Q: A histidine on one helix of dynein light chain from Schistosomatidae sits amid the site covered by this 93-residue minibinder.

The target sequence is: MKHYDIVVEANELPTERKTTALTLCVHALDYYHTEKDVAMFMKKNFDKLYGPVWQCIVGHEFGMSITHDEKCFIYIHCGEVSLLLYRCT

The starting binder is: SLSEEEMEKKVEEMAKRLLERVKGIRSLESLRFMKKLLERLIRIYEENGPEDADLLGLQGEDPEENAEFGLKLTKEIKKRVDKRIKELEAEQQ

Modelled complex:
Amino acid sequence: MKHYDIVVEANELPTERKTTALTLCVHALDYYHTEKDVAMFMKKNFDKLYGPVWQCIVGHEFGMSITHDEKCFIYIHCGEVSLLLYRCT
Amino acid sequence: SLSEEEMEKKVEEMAKRLLERVKGIRSLESLRFMKKLLERLIRIYEENGPEDADLLGLQGEDPEENAEFGLKLTKEIKKRVDKRIKELEAEQQ
């Protein structure tokens, strides 16, 4: 374990999409230098794979109150970085 | 730009690191989903051209190098996932 394991804080994605989110999240956090680029990568890929309109927020500490489509939500920690990914049509 | 040898080495190192970091994706079921994802990404790379082939790719300044790297990385990760699936299937016997 080189840095931090990913901790799923809350998830409503089915197993296939959860696996995608975890795989892409780990990749993005390794390769991009800003939280903005990580968020853009996650949204872009989920839009391509599962249809628009996904939203992604990446930061350290933030409050949230969101509405999301059924089974279109995941909230992840990796160390002090938090990643929120959801869709609301 | 990277030589072929440098690119292959970087691809191998990144693939190993990714798999180490997703240790939570250890079940045979999850690995099979990951394999399906990687197969889909490879098709996207092959069908859509460099500008649409940035999934799992390195984001540098040269789009063609980025697409080549992304495809090689995706294929290397899939190779390692396939190997891991086979290891787990053999352990279940």
């Amino acid at each position: 374990m080189k840095h931090y394991d990913i901790v799923v804080e809350a998830n409503e994605l089915p197993t296939e999409r959860k696996t995608t989110a975890l795989t892409l999240c780990v990749h993005a956090l390794d390769y991009y230098h800003t939280e903005k680029d990580v968020a853009m990568f996650m949204k872009k890929n989920f839009d391509k794979l599962y249809g628009p309109v996904w939203q992604c927020i990446v930061g350290h500490e933030f409050g949230m109150s969101i509405t999301h489509d059924e089974k279109c939500f995941i909230y992840i920690h990796c160390g002090e970085v938090s990643l929120l990914l959801y869709r609301c049509t | 730009s990277l030589s072929e040898e440098e690119m292959e080495k970087k691809v191998e190192e990144m693939a190993k690191r990714l798999l180490e970091r997703v240790k939570g994706i250890r079940s045979l079921e999850s690995l099979r989903f990951m394999k399906k994802l990687l197969e889909r990404l490879i098709r996207i790379y092959e069908e859509n051209g460099p500008e649409d082939a940035d999934l799992l790719g390195l984001q540098g300044e040269d789009p063609e190098e980025n697409a080549e790297f992304g495809l090689k990385l995706t294929k290397e990760i899939k190779k390692r996932v396939d190997k891991r699936i086979k290891e787990l299937e053999a352990e279940q016997q």

How do they meet?

A: All structures and outcomes here are predictions, and none comes from an experiment. The binder's first helix lies against that histidine, His27, and target Val26, Asp30 and Tyr31. Its second helix reaches target Thr19, Thr23 and Leu49, and the following loop runs past target Lys48, His27 and Tyr32.

Q: The first candidate is Gly24Ile, at a binder loop position with no stable target contact. What happens?

A: Predicted affinity is higher, and this becomes the running best. The isoleucine grazes target Leu22, while binder Ile44 gains contact with target Lys48. A little extra nonpolar burial or a stiffer loop may account for the gain.

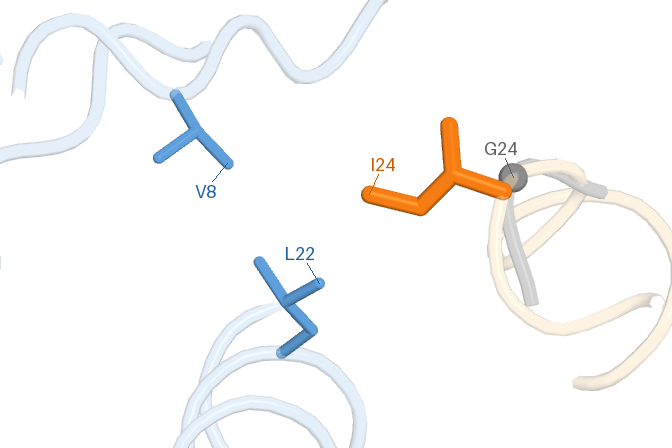
Gly24Ile near target Val8 and Leu22, with the old residue gray, the new side chain orange and target residues blue. In every panel, a dashed line is a polar contact in that particular model; the discussion ignores those that don't recur across predictions.

Q: What about Met14Arg in the first helix, where the methionine now has no consistent partner?

A: Computed binding is about level, so the mutation is not kept. The arginine forms a salt bridge with target Asp30 and rests against Tyr31, but binder Leu18 loses target Val26. These changes may offset each other.

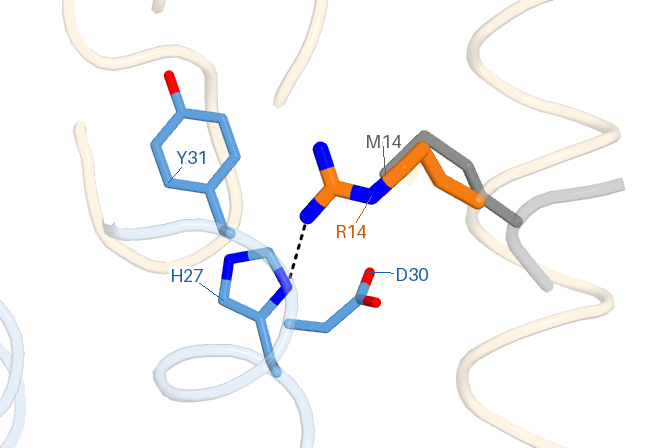
Met14Arg beside target His27, Asp30 and Tyr31.

Q: And Arg40Tyr with Leu56Ser? The second-helix arginine lies against target Leu49 and hydrogen-bonds to its backbone; the loop leucine covers target His27 and bonds to it through its own backbone.

A: That candidate ranks far worse, with no reliable placement on the target. Losing the positive charge or the histidine's nonpolar cover could be responsible, but the pair cannot separate them.

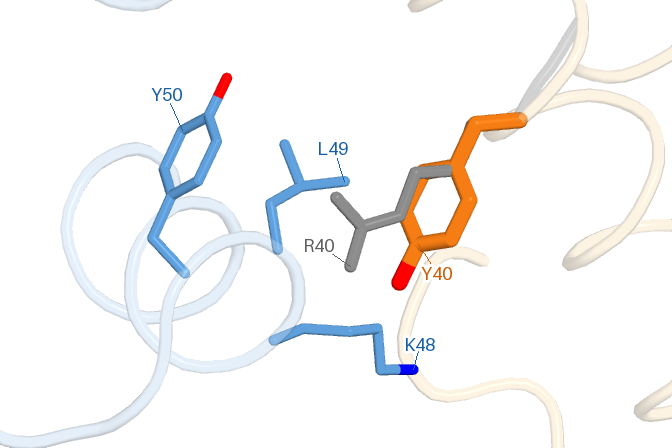
Arg40Tyr, overlaid on the earlier pose, near target Lys48, Leu49 and Tyr50.

Q: Suppose Met14Arg returns with Asn66Glu in the third helix, neither original residue having a steady target partner?

A: Computed binding goes down. The arginine again meets target Asp30 and Tyr31, while binder Leu18 loses target Val26 and binder Ile44 loses target Lys48. Since Met14Arg alone is neutral, the glutamate seems implicated, though it makes no lasting contact that explains why.

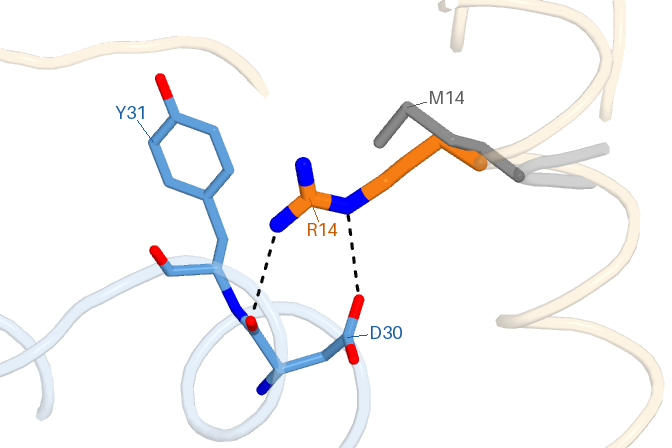
Met14Arg with target Asp30 and Tyr31.

Q: How does Arg40Met fare with Gly60Ser? The arginine holds target Leu49, and the loop glycine has no regular contact.

A: It is a much poorer predicted binder, and its pose is uncertain. Methionine lacks arginine's charge and hydrogen-bond donors, while serine might disfavor a loop shape that glycine allows. Either could matter.

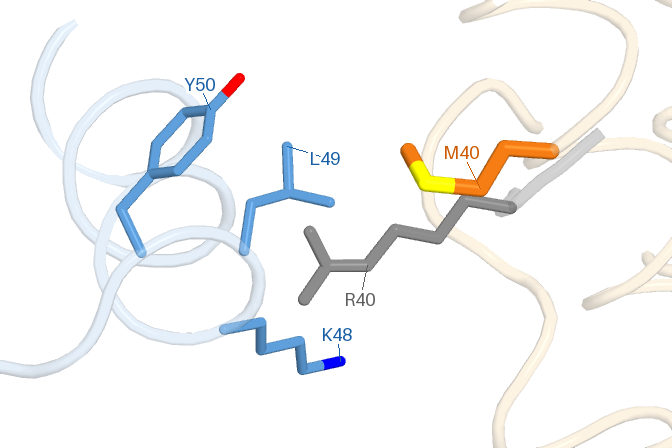
Arg40Met near target Lys48, Leu49 and Tyr50.

Q: Binder Met34, in the second helix, only brushes target Thr19 and Thr23. What does Met34Asn do?

A: Predicted affinity is far lower, and no dependable complex emerges. Such light contacts hardly explain that. Perhaps the methionine supports the binder's own packing, which a short polar side chain cannot do.

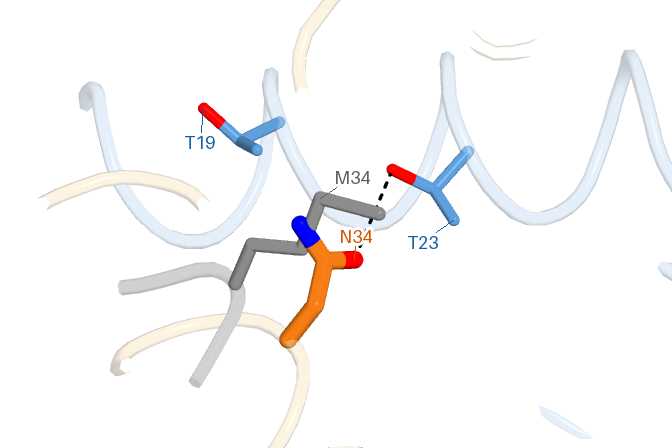
Met34Asn beside target Thr19 and Thr23.

Q: One turn along, binder Leu37 sits against target Thr20, Thr23 and Leu49. What about Leu37Lys?

A: The modelled interaction gets much weaker, leaving no trustworthy pose. The likely cause is a charge placed in a packed patch, where it would have to shed water with little compensation.

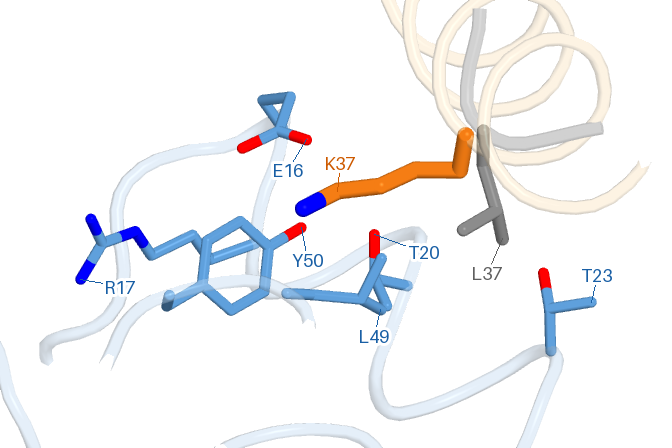
Leu37Lys, overlaid on the earlier pose, among target residues including Thr20, Thr23 and Leu49.

Q: Next come Leu18Glu and Phe33Arg. The first-helix leucine touches target Val26 and His27; the second-helix phenylalanine spans target Thr15, Glu16 and Thr19.

A: Computed binding goes down sharply, and the binder cannot be placed with confidence. Both mutations put charges where nonpolar side chains cover the target helix, which probably spoils the fit, though their shares are unknown.

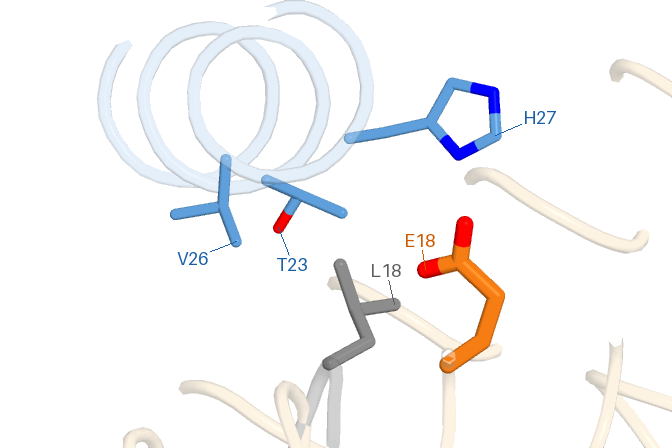
Leu18Glu near target Thr23, Val26 and His27.

Q: What of Leu41Phe with Leu56Met? Binder Leu41, in the second helix, just reaches target Leu49, and binder Leu56 covers target His27.

A: This is a far better predicted binder and becomes the running best, with Gly24Ile retained. The phenylalanine nestles against target Leu24 and Leu49, and the methionine preserves both the packing and the backbone bond to His27. Binder Gly57 gains a backbone hydrogen bond to target Tyr32, and binder Gln59 a hydrogen bond to target Asp37, though binder Leu18 loses target Val26. The ring plausibly fills spare nonpolar space while the loop settles, but neither mutation can take sole credit.

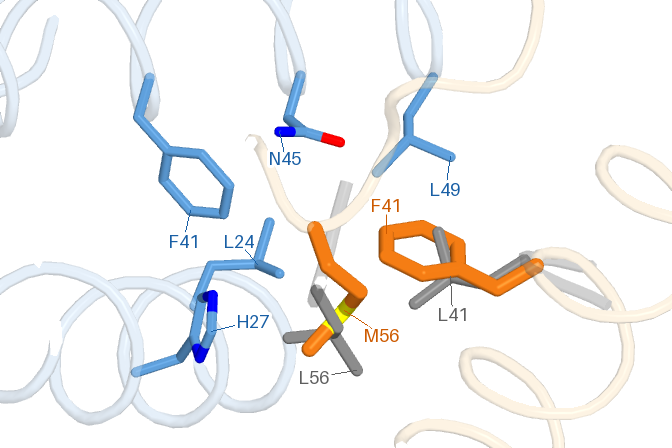
Leu41Phe and Leu56Met among the target's Leu24, His27, Phe41, Asn45 and Leu49.

Q: In the first helix, binder Arg21 salt-bridges to target Asp30, touches Val26 and bonds to the Lys2 backbone. How does Arg21Glu compare?

A: It ranks far below the running best, without a credible bound arrangement. Reversing the charge probably turns attraction to target Asp30 into repulsion.

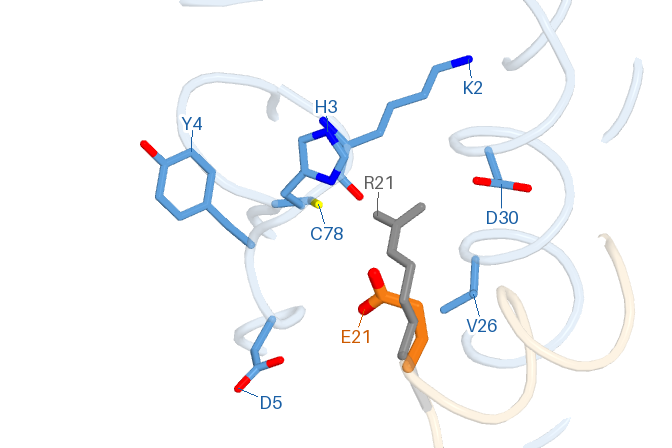
Arg21Glu, overlaid on the earlier pose, with target residues including Lys2, Val26 and Asp30.

Q: And Asp52Glu, where the binder's loop backbone hydrogen-bonds to target Lys48?

A: Predicted affinity is much lower. The backbone bond survives, and binder Gly57 even adds one to target Tyr31, so the contacts do not explain the loss.

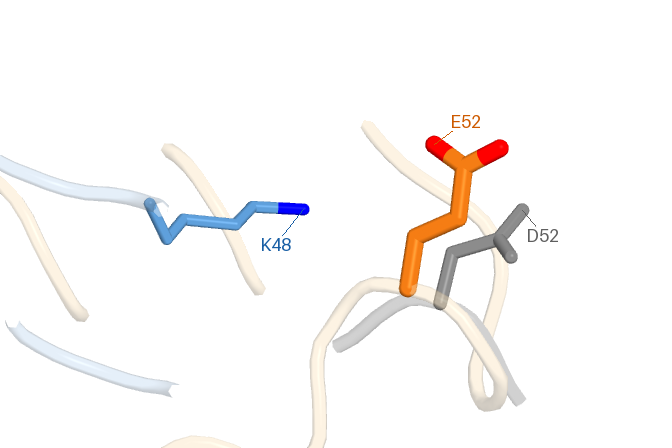
Asp52Glu beside target Lys48.

Q: What if Arg21Lys accompanies Phe33Asn? The arginine engages target Lys2, Val26 and Asp30, and the ring covers target Thr15, Glu16 and Thr19.

A: The modelled interaction gets weaker. Lysine keeps the Asp30 salt bridge and meets target Tyr4, but gives up Lys2 and Val26; asparagine misses Thr15. Binder Leu18 regains target Val26, while binder Ile25 loses target Thr19. Retaining the positive charge may be why this costs less than Arg21Glu.

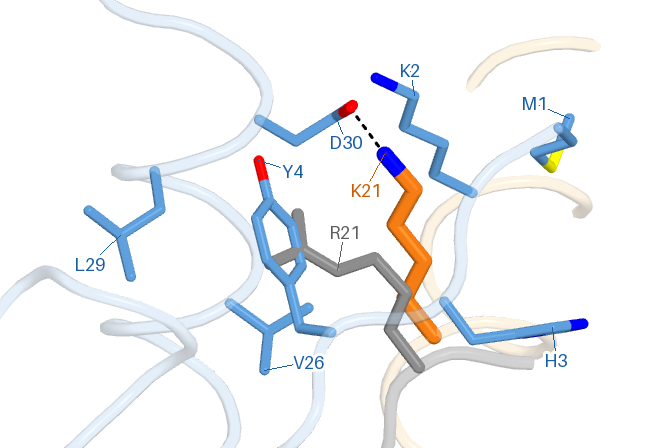
Arg21Lys among target residues including Lys2, Tyr4, Val26 and Asp30.

Q: Consider Ile24Val with Phe41Ser. The isoleucine skims target Ile6, Val8 and Leu22, while the phenylalanine presses on target Leu24 and Leu49.

A: Computed binding drops steeply, and the placement becomes uncertain. Replacing a large ring with a small polar group at two leucines looks the likelier cause, although the valine may contribute.

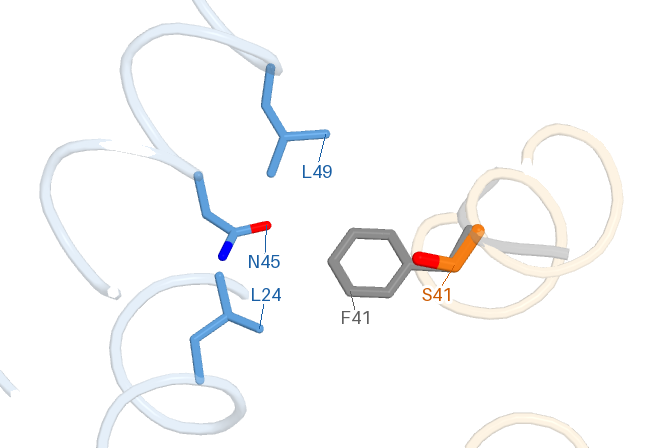
Phe41Ser, overlaid on the earlier pose, near target Leu24, Asn45 and Leu49.

Q: How about Leu58Met and Leu73Lys? Binder Leu58 leans on target Tyr31 from the loop, and Leu73 in the binder's third helix lightly touches target His27.

A: The candidate ranks far worse, and the binder shifts. The methionine only grazes target Tyr31 and Tyr32, and the lysine finds no steady partner. The first helix picks up target Met1, Tyr31 and Tyr32, but binder Arg17, Val22 and Ile25 lose packing against target Asp30, Val26 and Thr19, respectively. A charge at position 73 might disturb the binder's core, though that effect is not isolated.

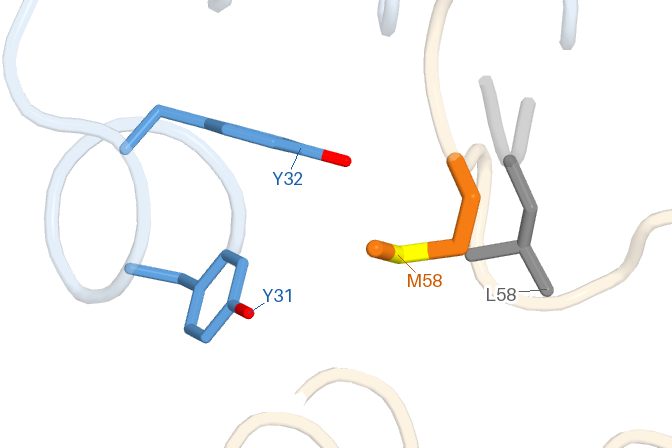
Leu58Met near target Tyr31 and Tyr32, with the old binder overlaid on the new pose.

Q: Where does Phe33Asp with Met56Leu land? The phenylalanine lies across target Thr15, Glu16 and Thr19, and the methionine covers target His27 and makes a backbone bond to it.

A: Predicted affinity is lower. The aspartate still meets target Glu16 and Thr19 but misses Thr15, while the leucine keeps both interactions with His27. Binder Met14 loses target Tyr31, and binder Met34 loses target Thr23. A smaller side chain and a negative charge beside target Glu16 could explain the decline, although the return to leucine may play a part.

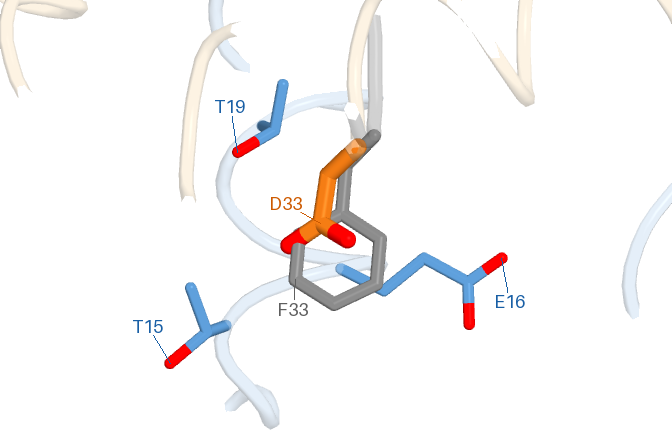
Phe33Asp beside target Thr15, Glu16 and Thr19.

Q: What follows from Leu58Gly with Gln59Glu? Both original loop residues touch target Tyr31, and the glutamine also meets Tyr32 and hydrogen-bonds to Asp37.

A: The result is a much poorer predicted binder with a displaced pose. Both new residues make only backbone bonds to target Tyr31, and binder Gly57 loses its bond to Tyr32. Lost tyrosine packing and a negative charge near target Asp37 are both plausible causes.

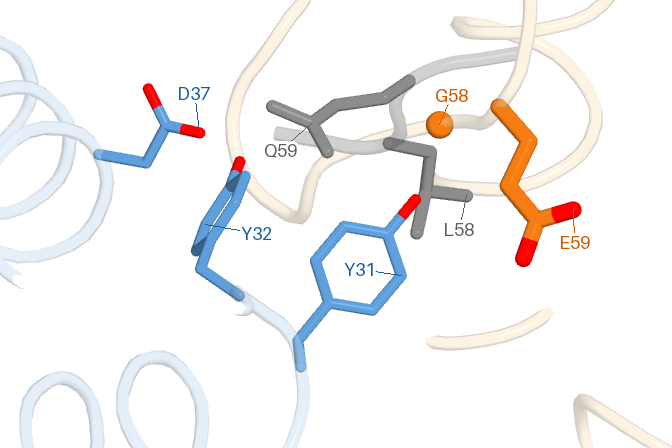
Leu58Gly and Gln59Glu near target Tyr31, Tyr32 and Asp37.

Q: And Arg40Lys by itself, where the second-helix arginine rests on target Leu49 and hydrogen-bonds to its backbone?

A: Computed binding is essentially unchanged, so the running best stays. The lysine keeps the packing against target Leu49 without the hydrogen bond. That bond therefore seems dispensable, and a long, positively charged side chain may be enough here.

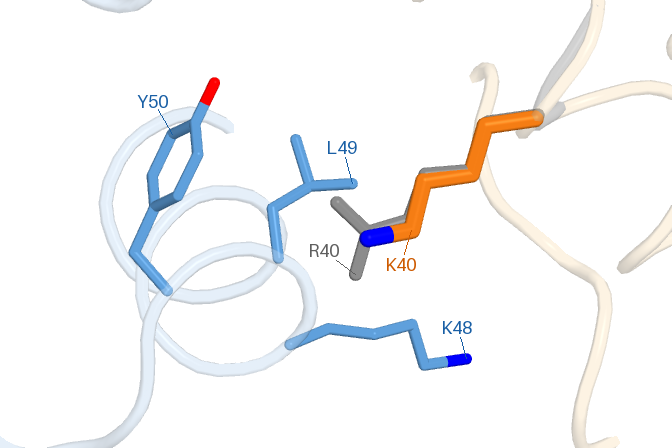
Arg40Lys near target Lys48, Leu49 and Tyr50.

Q: Which candidate is best overall?

A: The one carrying Gly24Ile, Leu41Phe and Leu56Met ranks far better than the start, and its interface is predicted with confidence.

Its sequence is: SLSEEEMEKKVEEMAKRLLERVKIIRSLESLRFMKKLLERFIRIYEENGPEDADLMGLQGEDPEENAEFGLKLTKEIKKRVDKRIKELEAEQQ

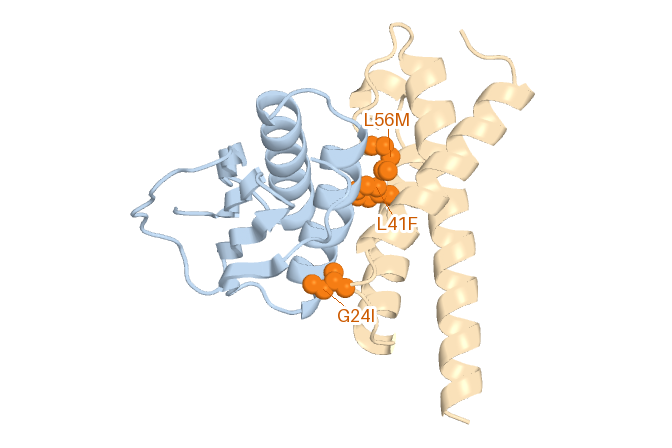
The whole final complex, with the target pale blue, the binder pale orange and the side chains from Gly24Ile, Leu41Phe and Leu56Met as orange spheres.

Q: What does this target want from a binder?

A: The predictions favor nonpolar cover for its helices. On the binder, that means Phe33 over target Thr15, Glu16 and Thr19, Met34 and Leu37 around target Thr23, and Leu18 and Met56 at target His27. Isoleucine outranks glycine at binder position 24. A ring at binder position 41, against target Leu24 and Leu49, is favored too, though its gain appears only together with Leu56Met.

Around that patch, they favor a positive side chain at binder position 21 facing target Asp30, and either arginine or lysine at binder position 40. The binder's loop does best keeping Asp52, with Leu58 on target Tyr31 and a neutral Gln59 reaching target Tyr32 and Asp37.

They disfavor a negative charge at binder position 21, lysine at 37, a short polar residue at 34 and even the conservative glutamate at 52. Charged or small polar replacements at binder positions 18, 33, 41, 56 and 73 also look risky, although that evidence comes only from paired mutations.